A nanobody against a bacterial antibiotic biosynthesis monooxygenase

A lysine on one of the target's helices stands out at this site, meeting both acidic and nonpolar side chains of the starting nanobody. The target is a bacterial antibiotic biosynthesis monooxygenase, and the site also takes in helical phenylalanines, another lysine, a loop rich in alanine and proline, and nonpolar strand residues. All structures and effects on binding described here are computed predictions, not laboratory measurements.

Target sequence: MIVVAKLKAQEEKAANLEAELRDMVEKVASEDGTIAYTLHKSSNDPTLFMFYEKYRDAEALTHHSSTPYFKALFGAIKPLLAAPAEIEMYEELAALNK

Starting nanobody: QVQLVESGGGLVQAGGSLRLSCAASGSTFRVIDMGWYRQAPGKQRELVAAIDDDGITDYGDFVKGRFTISRGNAKNTVYLQMNSLSVEDTAVYYCAALVITKNGKLGYYWGQGTQVTVSS

Predicted structure:
């Protein structure tokens, strides 16, 4: 189960947003059902960040979004965002194994 | 698919009040967080107010107690009471909601916006 989340910071709050998002990556490490959780920054827009997230199943995603640290992160980043997060889900069709 | 419908915008004199409402529609979903962002011409969107499914609220710094967000009994509707409005509050107000379905599908949606205009 793939989730792509795009997060756009207010112009002068990009560094604060990045710090909160990096901290979240560390906290997610304890989630057995979270297979991948990768933070990206846009090459063209220094205020735009993207998470690539992979969960074992729907229960794993529900667990992730129900944790105290997820709720804390969401509260901390809302005042930093220039828009609501853009979230889209994907089905994995093929992948390279190296 | 979730749709958000805003209402309650319009024209008001400075010092006046407006009440916005937003209803999320769609079957079999849980609204984790819901609220408003606003955008004035030439400016970025900014958080106005939000409330999560535990009742925890967030407000933009500029709100300073003037606005109050609340959730309806059905939990898929939020209300924003806006008091002591000033010209600087003139903007398009967008409803936004973080939703997860019973099947674990996560989505972040927003409405098309409602205009609030404060005249002096």

Numbering is sequential along each chain and follows no antibody scheme. Every substitution is in the binder, and each variant is built on and compared with the best design so far.

The first variant has glutamate in place of Asp33 in CDR1 and alanine in place of Gly104 in CDR3. Asp33 rests against target Phe74 and forms a salt bridge with that prominent lysine, Lys78, while Gly104 grazes target Met1, Ala58, Leu61, Thr62 and Met89. With these changes, predicted affinity falls. No reliable bound structure emerges, and the two effects cannot be separated.

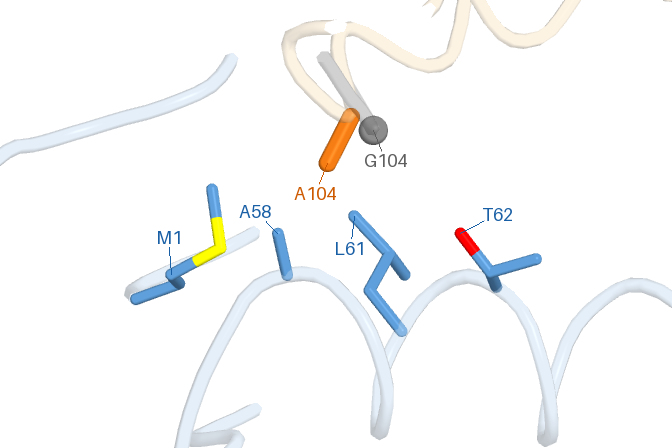
Alanine (orange) in place of Gly104 (gray), with target Met1, Ala58, Leu61 and Thr62 in blue. Throughout, dashed lines are the polar contacts of just the one model drawn; some don't hold up in repeat predictions, and the text doesn't count them.

Next come glutamine in place of Asp54 in CDR2 and tryptophan in place of Tyr108 in CDR3. Asp54 pairs with target Lys71, and Tyr108 lies against target Phe74, Pro84, Ala85 and Ile87. Calculations indicate that the combination strongly disfavors complex formation. The binder's placement is uncertain, but a lost charge pair and a bulkier ring could both contribute.

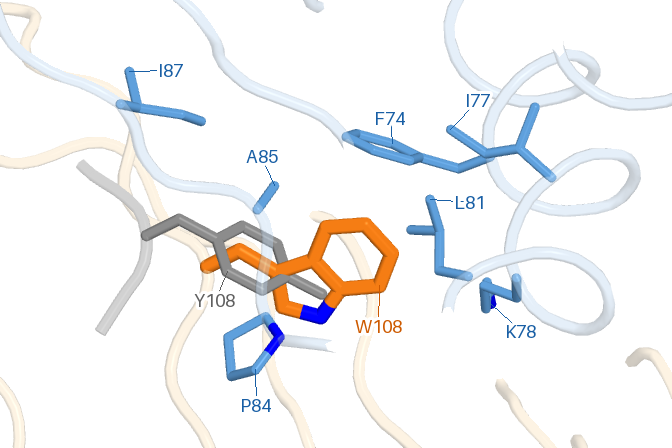
Tryptophan in place of Tyr108, with target residues including Phe74, Lys78, Pro84 and Ile87.

Tryptophan in place of Tyr108 is then tried alone, altering the same nonpolar contacts. Modelled binding appears diminished, with no dependable geometry. The larger ring may fit poorly, and the milder loss suggests that changing Asp54 added to the previous penalty.

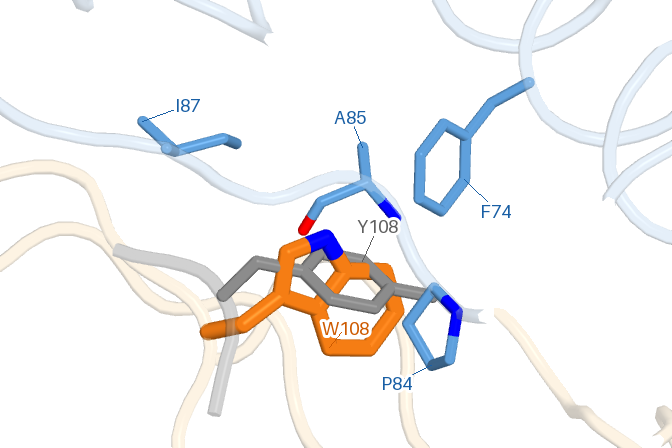
Tryptophan in place of Tyr108, beside target Phe74, Pro84, Ala85 and Ile87.

Tyrosine in place of Asp33 is combined with methionine in place of Tyr108. Both original residues touch target Phe74, and Asp33 pairs with target Lys78. Predicted affinity drops sharply. The new contacts are unresolved, though tyrosine cannot keep the salt bridge and methionine lacks a flat ring for packing.

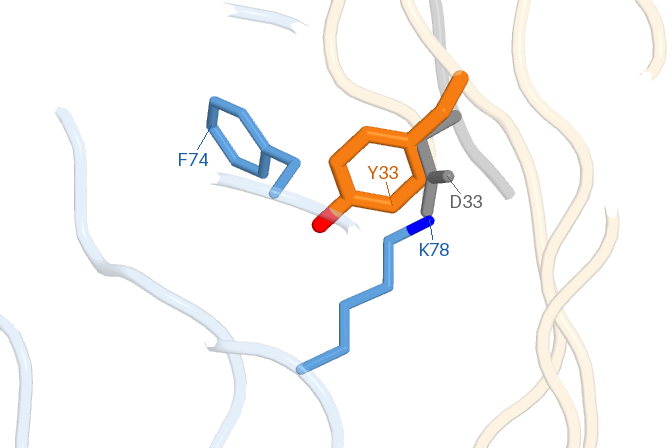
Tyrosine in place of Asp33, with target Phe74 and Lys78.

Threonine in place of Tyr108 puts a short, branched side chain where the ring meets target Phe74, Pro84, Ala85 and Ile87. The calculations find this unfavorable to the complex and settle on no clear arrangement. Since tryptophan also fares worse, the position probably depends on tyrosine's particular size and shape.

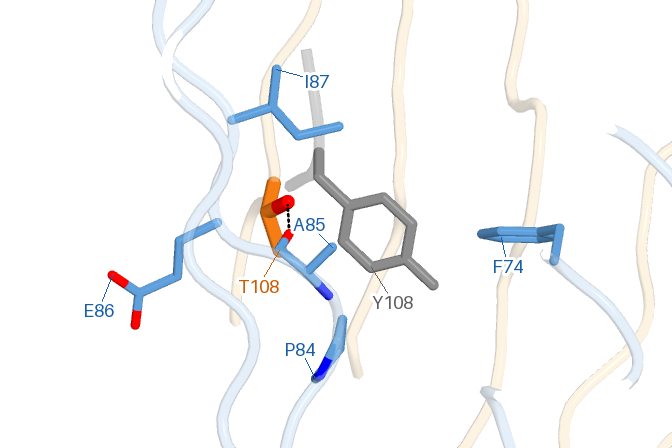
Threonine in place of Tyr108, near target Phe74, Pro84, Ala85 and Ile87.

Another variant has tryptophan in place of Ala96, a CDR3 residue with no consistent target contact. In its presence, predicted binding is weaker. The tryptophan reaches target Phe74, Lys78 and Pro84, but binder Asp33 and Asp58 stop packing against Lys78. Disturbing them may outweigh both the new contacts and the separation of binder Arg30 from the like-charged target Lys71.

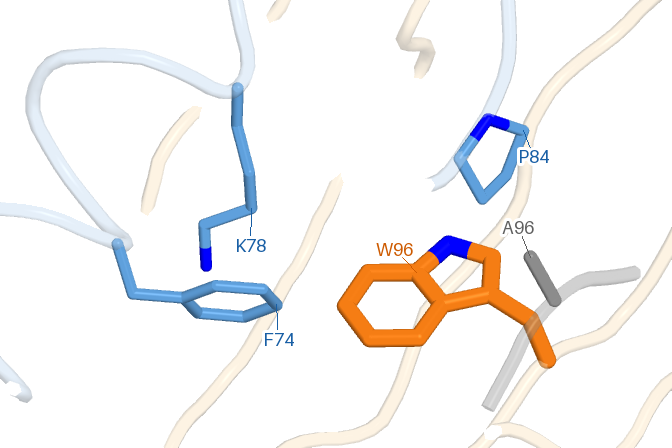
Tryptophan in place of Ala96, with target Phe74, Lys78 and Pro84.

Tryptophan in place of Gly104 comes with valine in place of Tyr108. The glycine skims the target around Ala58 and Leu61, and the tyrosine spans target Phe74 and Ile87. Computed affinity falls steeply, leaving no trustworthy structure. Crowding at one position and lost packing at the other are both plausible.

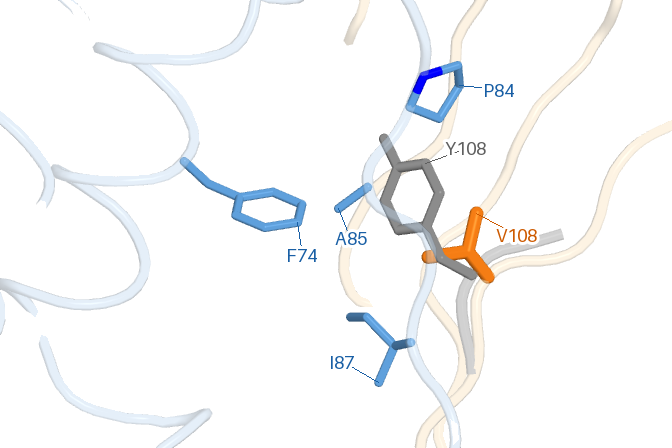
Valine in place of Tyr108, with target Phe74, Pro84, Ala85 and Ile87.

Lysine in place of Asp33 is paired with valine in place of Leu106 in CDR3. Asp33 is a partner of target Lys78, and Leu106 contacts target Leu61 and Ile87. The calculations weigh heavily against this complex and cannot place the binder reliably. The new lysine may repel Lys78, and valine may fall short of leucine's partners.

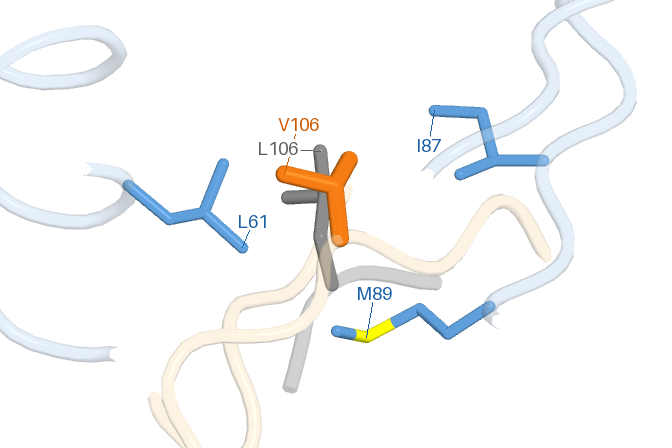
Valine in place of Leu106, overlaid on the earlier design's pose, with target Leu61, Ile87 and Met89.

Leucine in place of Gly107 adds a side chain at a CDR3 position with no lasting target contact. Binding appears reduced in the model. No dependable contacts are available to explain this, though the loop may need glycine's flexibility or small size.

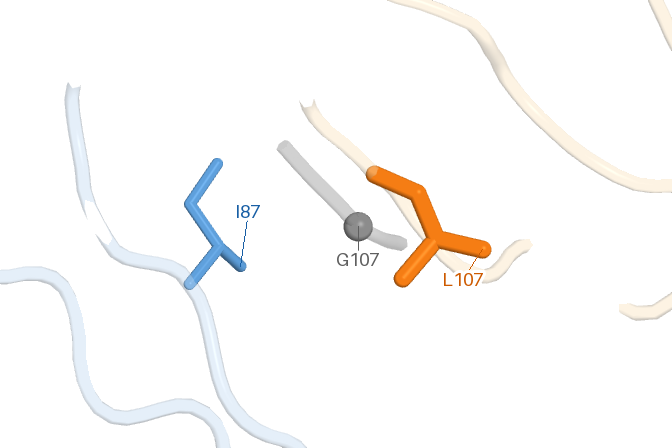
Leucine in place of Gly107, near target Ile87.

Still on the starting design, tyrosine goes in place of Asp58, a CDR2 residue that lies against target Lys78 and forms a salt bridge with it. Predicted affinity rises greatly, and this becomes the best design so far. Tyr58 rests on target Gly75, where the absence of a side chain probably leaves room for a flat ring against the helix.

The effects spread across the interface. Binder Ile32 gains contact with target Phe70, and binder Tyr108 now hydrogen bonds to target Lys78. Binder Arg30 is no longer close to the positive target Lys71, while binder Asp33 gives up packing against target Phe74 and Lys78 but keeps its salt bridge. The gain may owe as much to this resettling as to the ring itself.

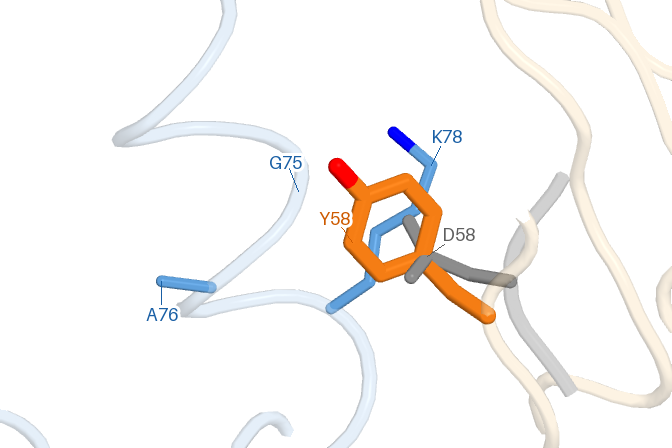
Tyrosine in place of Asp58, with target Gly75, Ala76 and Lys78.

With Tyr58 carried forward, the next variant has tyrosine in place of Asp54 and threonine in place of Leu106. Asp54 pairs with target Lys71, and Leu106 now sits against target Phe70. Complex formation is computed to be much less favorable. The geometry is uncertain, and losing either the charge or the nonpolar contact could be responsible.

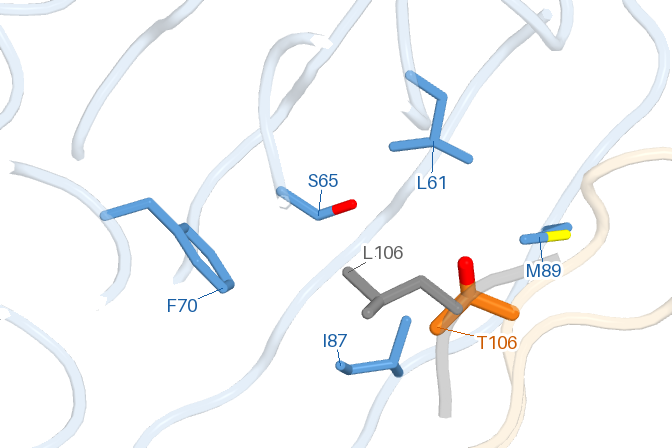
Threonine in place of Leu106, with target Leu61, Ser65, Phe70, Ile87 and Met89.

Serine in place of Leu106 changes that partner of target Phe70 alone. Modelled binding appears greatly diminished. Ser106 touches target Met89 instead, while binder Ile32 loses target Phe70 and binder Lys105 loses Met89. Leucine's nonpolar bulk likely both covers the phenylalanine and steadies the nearby loops.

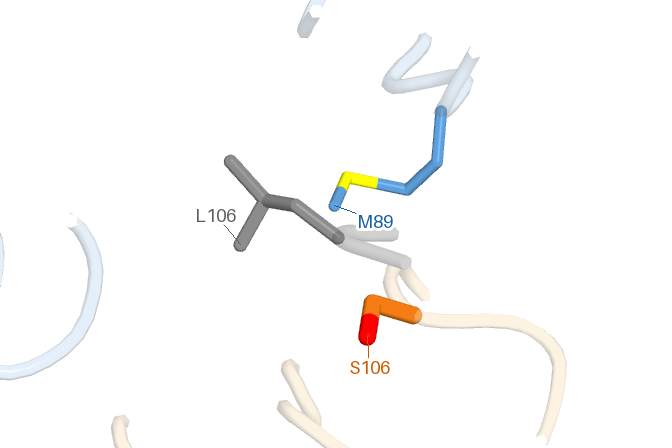
Serine in place of Leu106, with the old binder overlaid on the new pose and target Met89 shown.

Asparagine in place of Asp52 in CDR2 accompanies phenylalanine in place of Tyr108. Asp52 touches target Lys71, while Tyr108 contacts target Ala85 and hydrogen bonds to target Lys78. Expected affinity falls a long way, and no clear binding mode remains. Both substitutions preserve shape, which points to the missing charge, the missing hydroxyl or both.

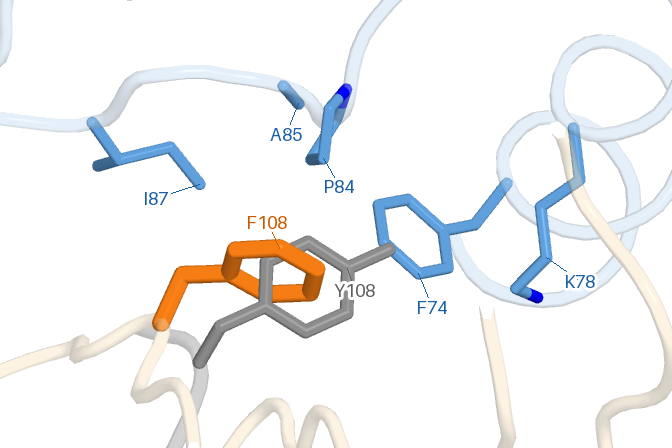
Phenylalanine in place of Tyr108, with target Phe74, Lys78, Pro84, Ala85 and Ile87.

Threonine in place of Tyr108 returns, now in a design where the tyrosine bonds to target Lys78. Calculations show the complex to be strongly disfavored. The binder adopts a different pose, with Thr108 lying against target Ile87 and hydrogen bonding to its backbone, partly through its own backbone. These bonds apparently do not make up for the arrangement that tyrosine supports.

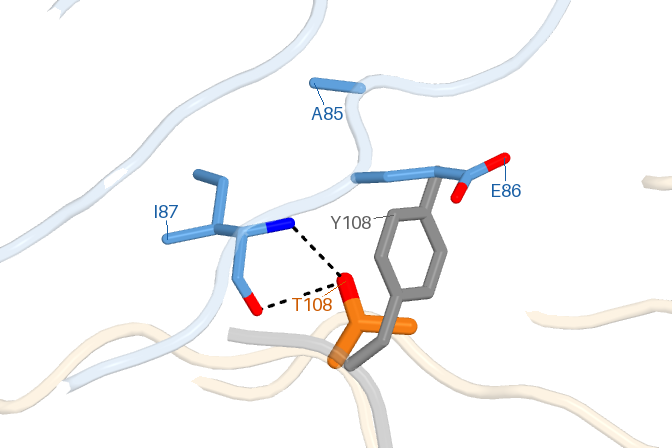
Threonine in place of Tyr108, with the old binder overlaid on the new pose beside target Ala85, Glu86 and Ile87.

Alanine in place of Gly104 is now joined by glutamine in place of Lys105, also in CDR3. Gly104 brushes target Ala58, Leu61, Thr62 and Met89, and Lys105 leans on Met89. Predicted binding is enhanced, and both substitutions join Tyr58 in the best design so far. Ala104 settles against target Met1 and Ala58, while Gln105 only grazes Met89. The added methyl may fill a small gap, although neither substitution is tested alone. The result also hints that glutamate at binder position 33 was the liability in the first variant, though the background differs.

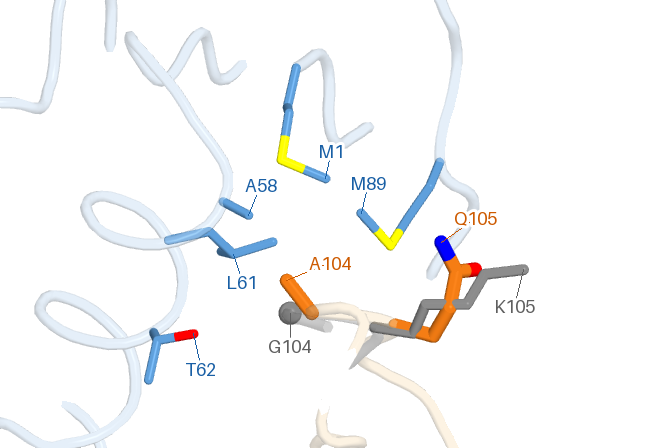
Alanine in place of Gly104 and glutamine in place of Lys105, with target Met1, Ala58, Leu61, Thr62 and Met89.

Glutamate in place of Asn103 adds a charge at a CDR3 position without a regular target partner. Predicted affinity holds about steady, and the substitution is not kept. Glu103 makes only glancing contact with target Met1, probably too little to matter.

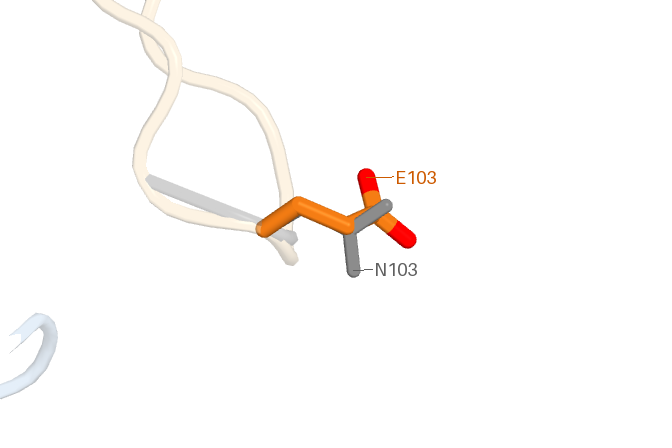
Glutamate in place of Asn103, with no target residue near enough to draw.

Tyrosine in place of Asp53 is combined with glutamine in place of Tyr58, both in CDR2. Asp53 forms a salt bridge with target Lys71, and Tyr58 covers target Gly75. The calculations indicate that the pair greatly disfavors binding. Tyr53 scarcely reaches Lys71, while Gln58 touches target Gly75 and Lys78 and hydrogen bonds to the glycine's backbone. Binder Asp52 loses its contact with Lys71, binder Asp61 its salt bridge with target Lys13, and binder Tyr108 its bond to Lys78. Either substitution could lie behind this wider loosening.

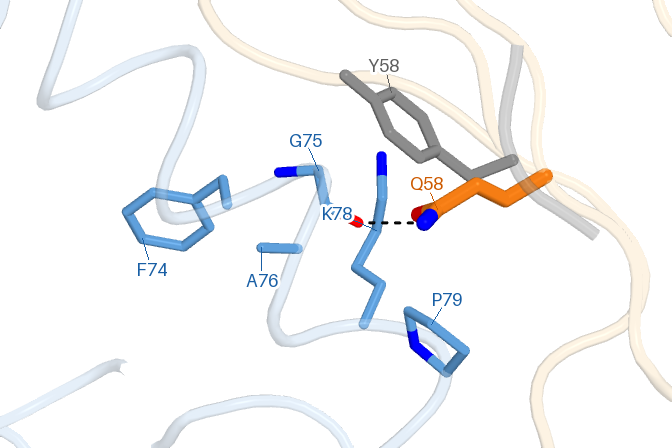
Glutamine in place of Tyr58, with target Phe74, Gly75, Ala76, Lys78 and Pro79.

The best design overall has tyrosine in place of Asp58, alanine in place of Gly104 and glutamine in place of Lys105. It is predicted to bind far better than the starting nanobody, and its interface is modelled with confidence.

Final nanobody: QVQLVESGGGLVQAGGSLRLSCAASGSTFRVIDMGWYRQAPGKQRELVAAIDDDGITYYGDFVKGRFTISRGNAKNTVYLQMNSLSVEDTAVYYCAALVITKNAQLGYYWGQGTQVTVSS

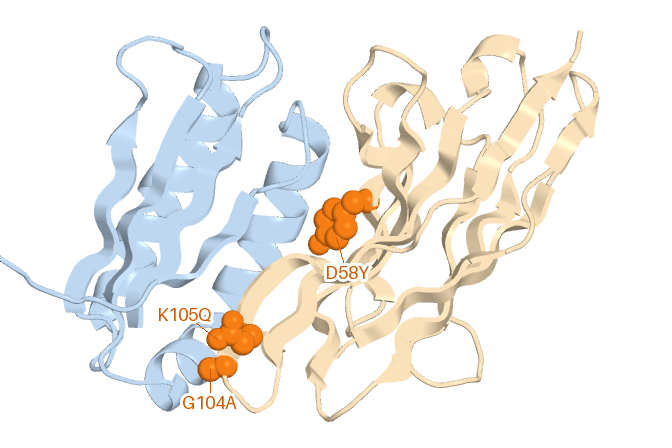
The final complex, with the target in pale blue, the binder in pale orange and the side chains that differ from the start as orange spheres.

The predictions favor a binder that meets this target's lysines with acidic side chains. Binder Asp33 pairs with target Lys78, binder Asp52, Asp53 and Asp54 gather around target Lys71, and binder Asp61 pairs with target Lys13. Support for keeping positions 33 and 52 to 54 acidic comes from modelled contacts and paired substitutions, so their individual worth is uncertain. Binder position 58 is the exception, where a tyrosine over target Gly75 is much preferred to another salt bridge.

The target's nonpolar surface is best served, in the models, by side chains of matching size. Binder Ile32 and Leu106 cover target Phe70, binder Leu98 meets target Phe74, and binder Ile100 meets target Leu61 and Thr62. The binder's framework residues Tyr37, Arg45 and Trp110 lie against target Pro84. Binder position 108 favors tyrosine, which offers both a ring and a hydrogen bond to target Lys78, and a small alanine at 104 is favored together with glutamine at 105.

The predictions argue against a small polar residue at binder position 106, tryptophan or threonine at 108, and bulk at 96 or 107. They also caution against judging a substitution by its own new contacts, since several variants gain contacts locally while the surrounding interface loses them.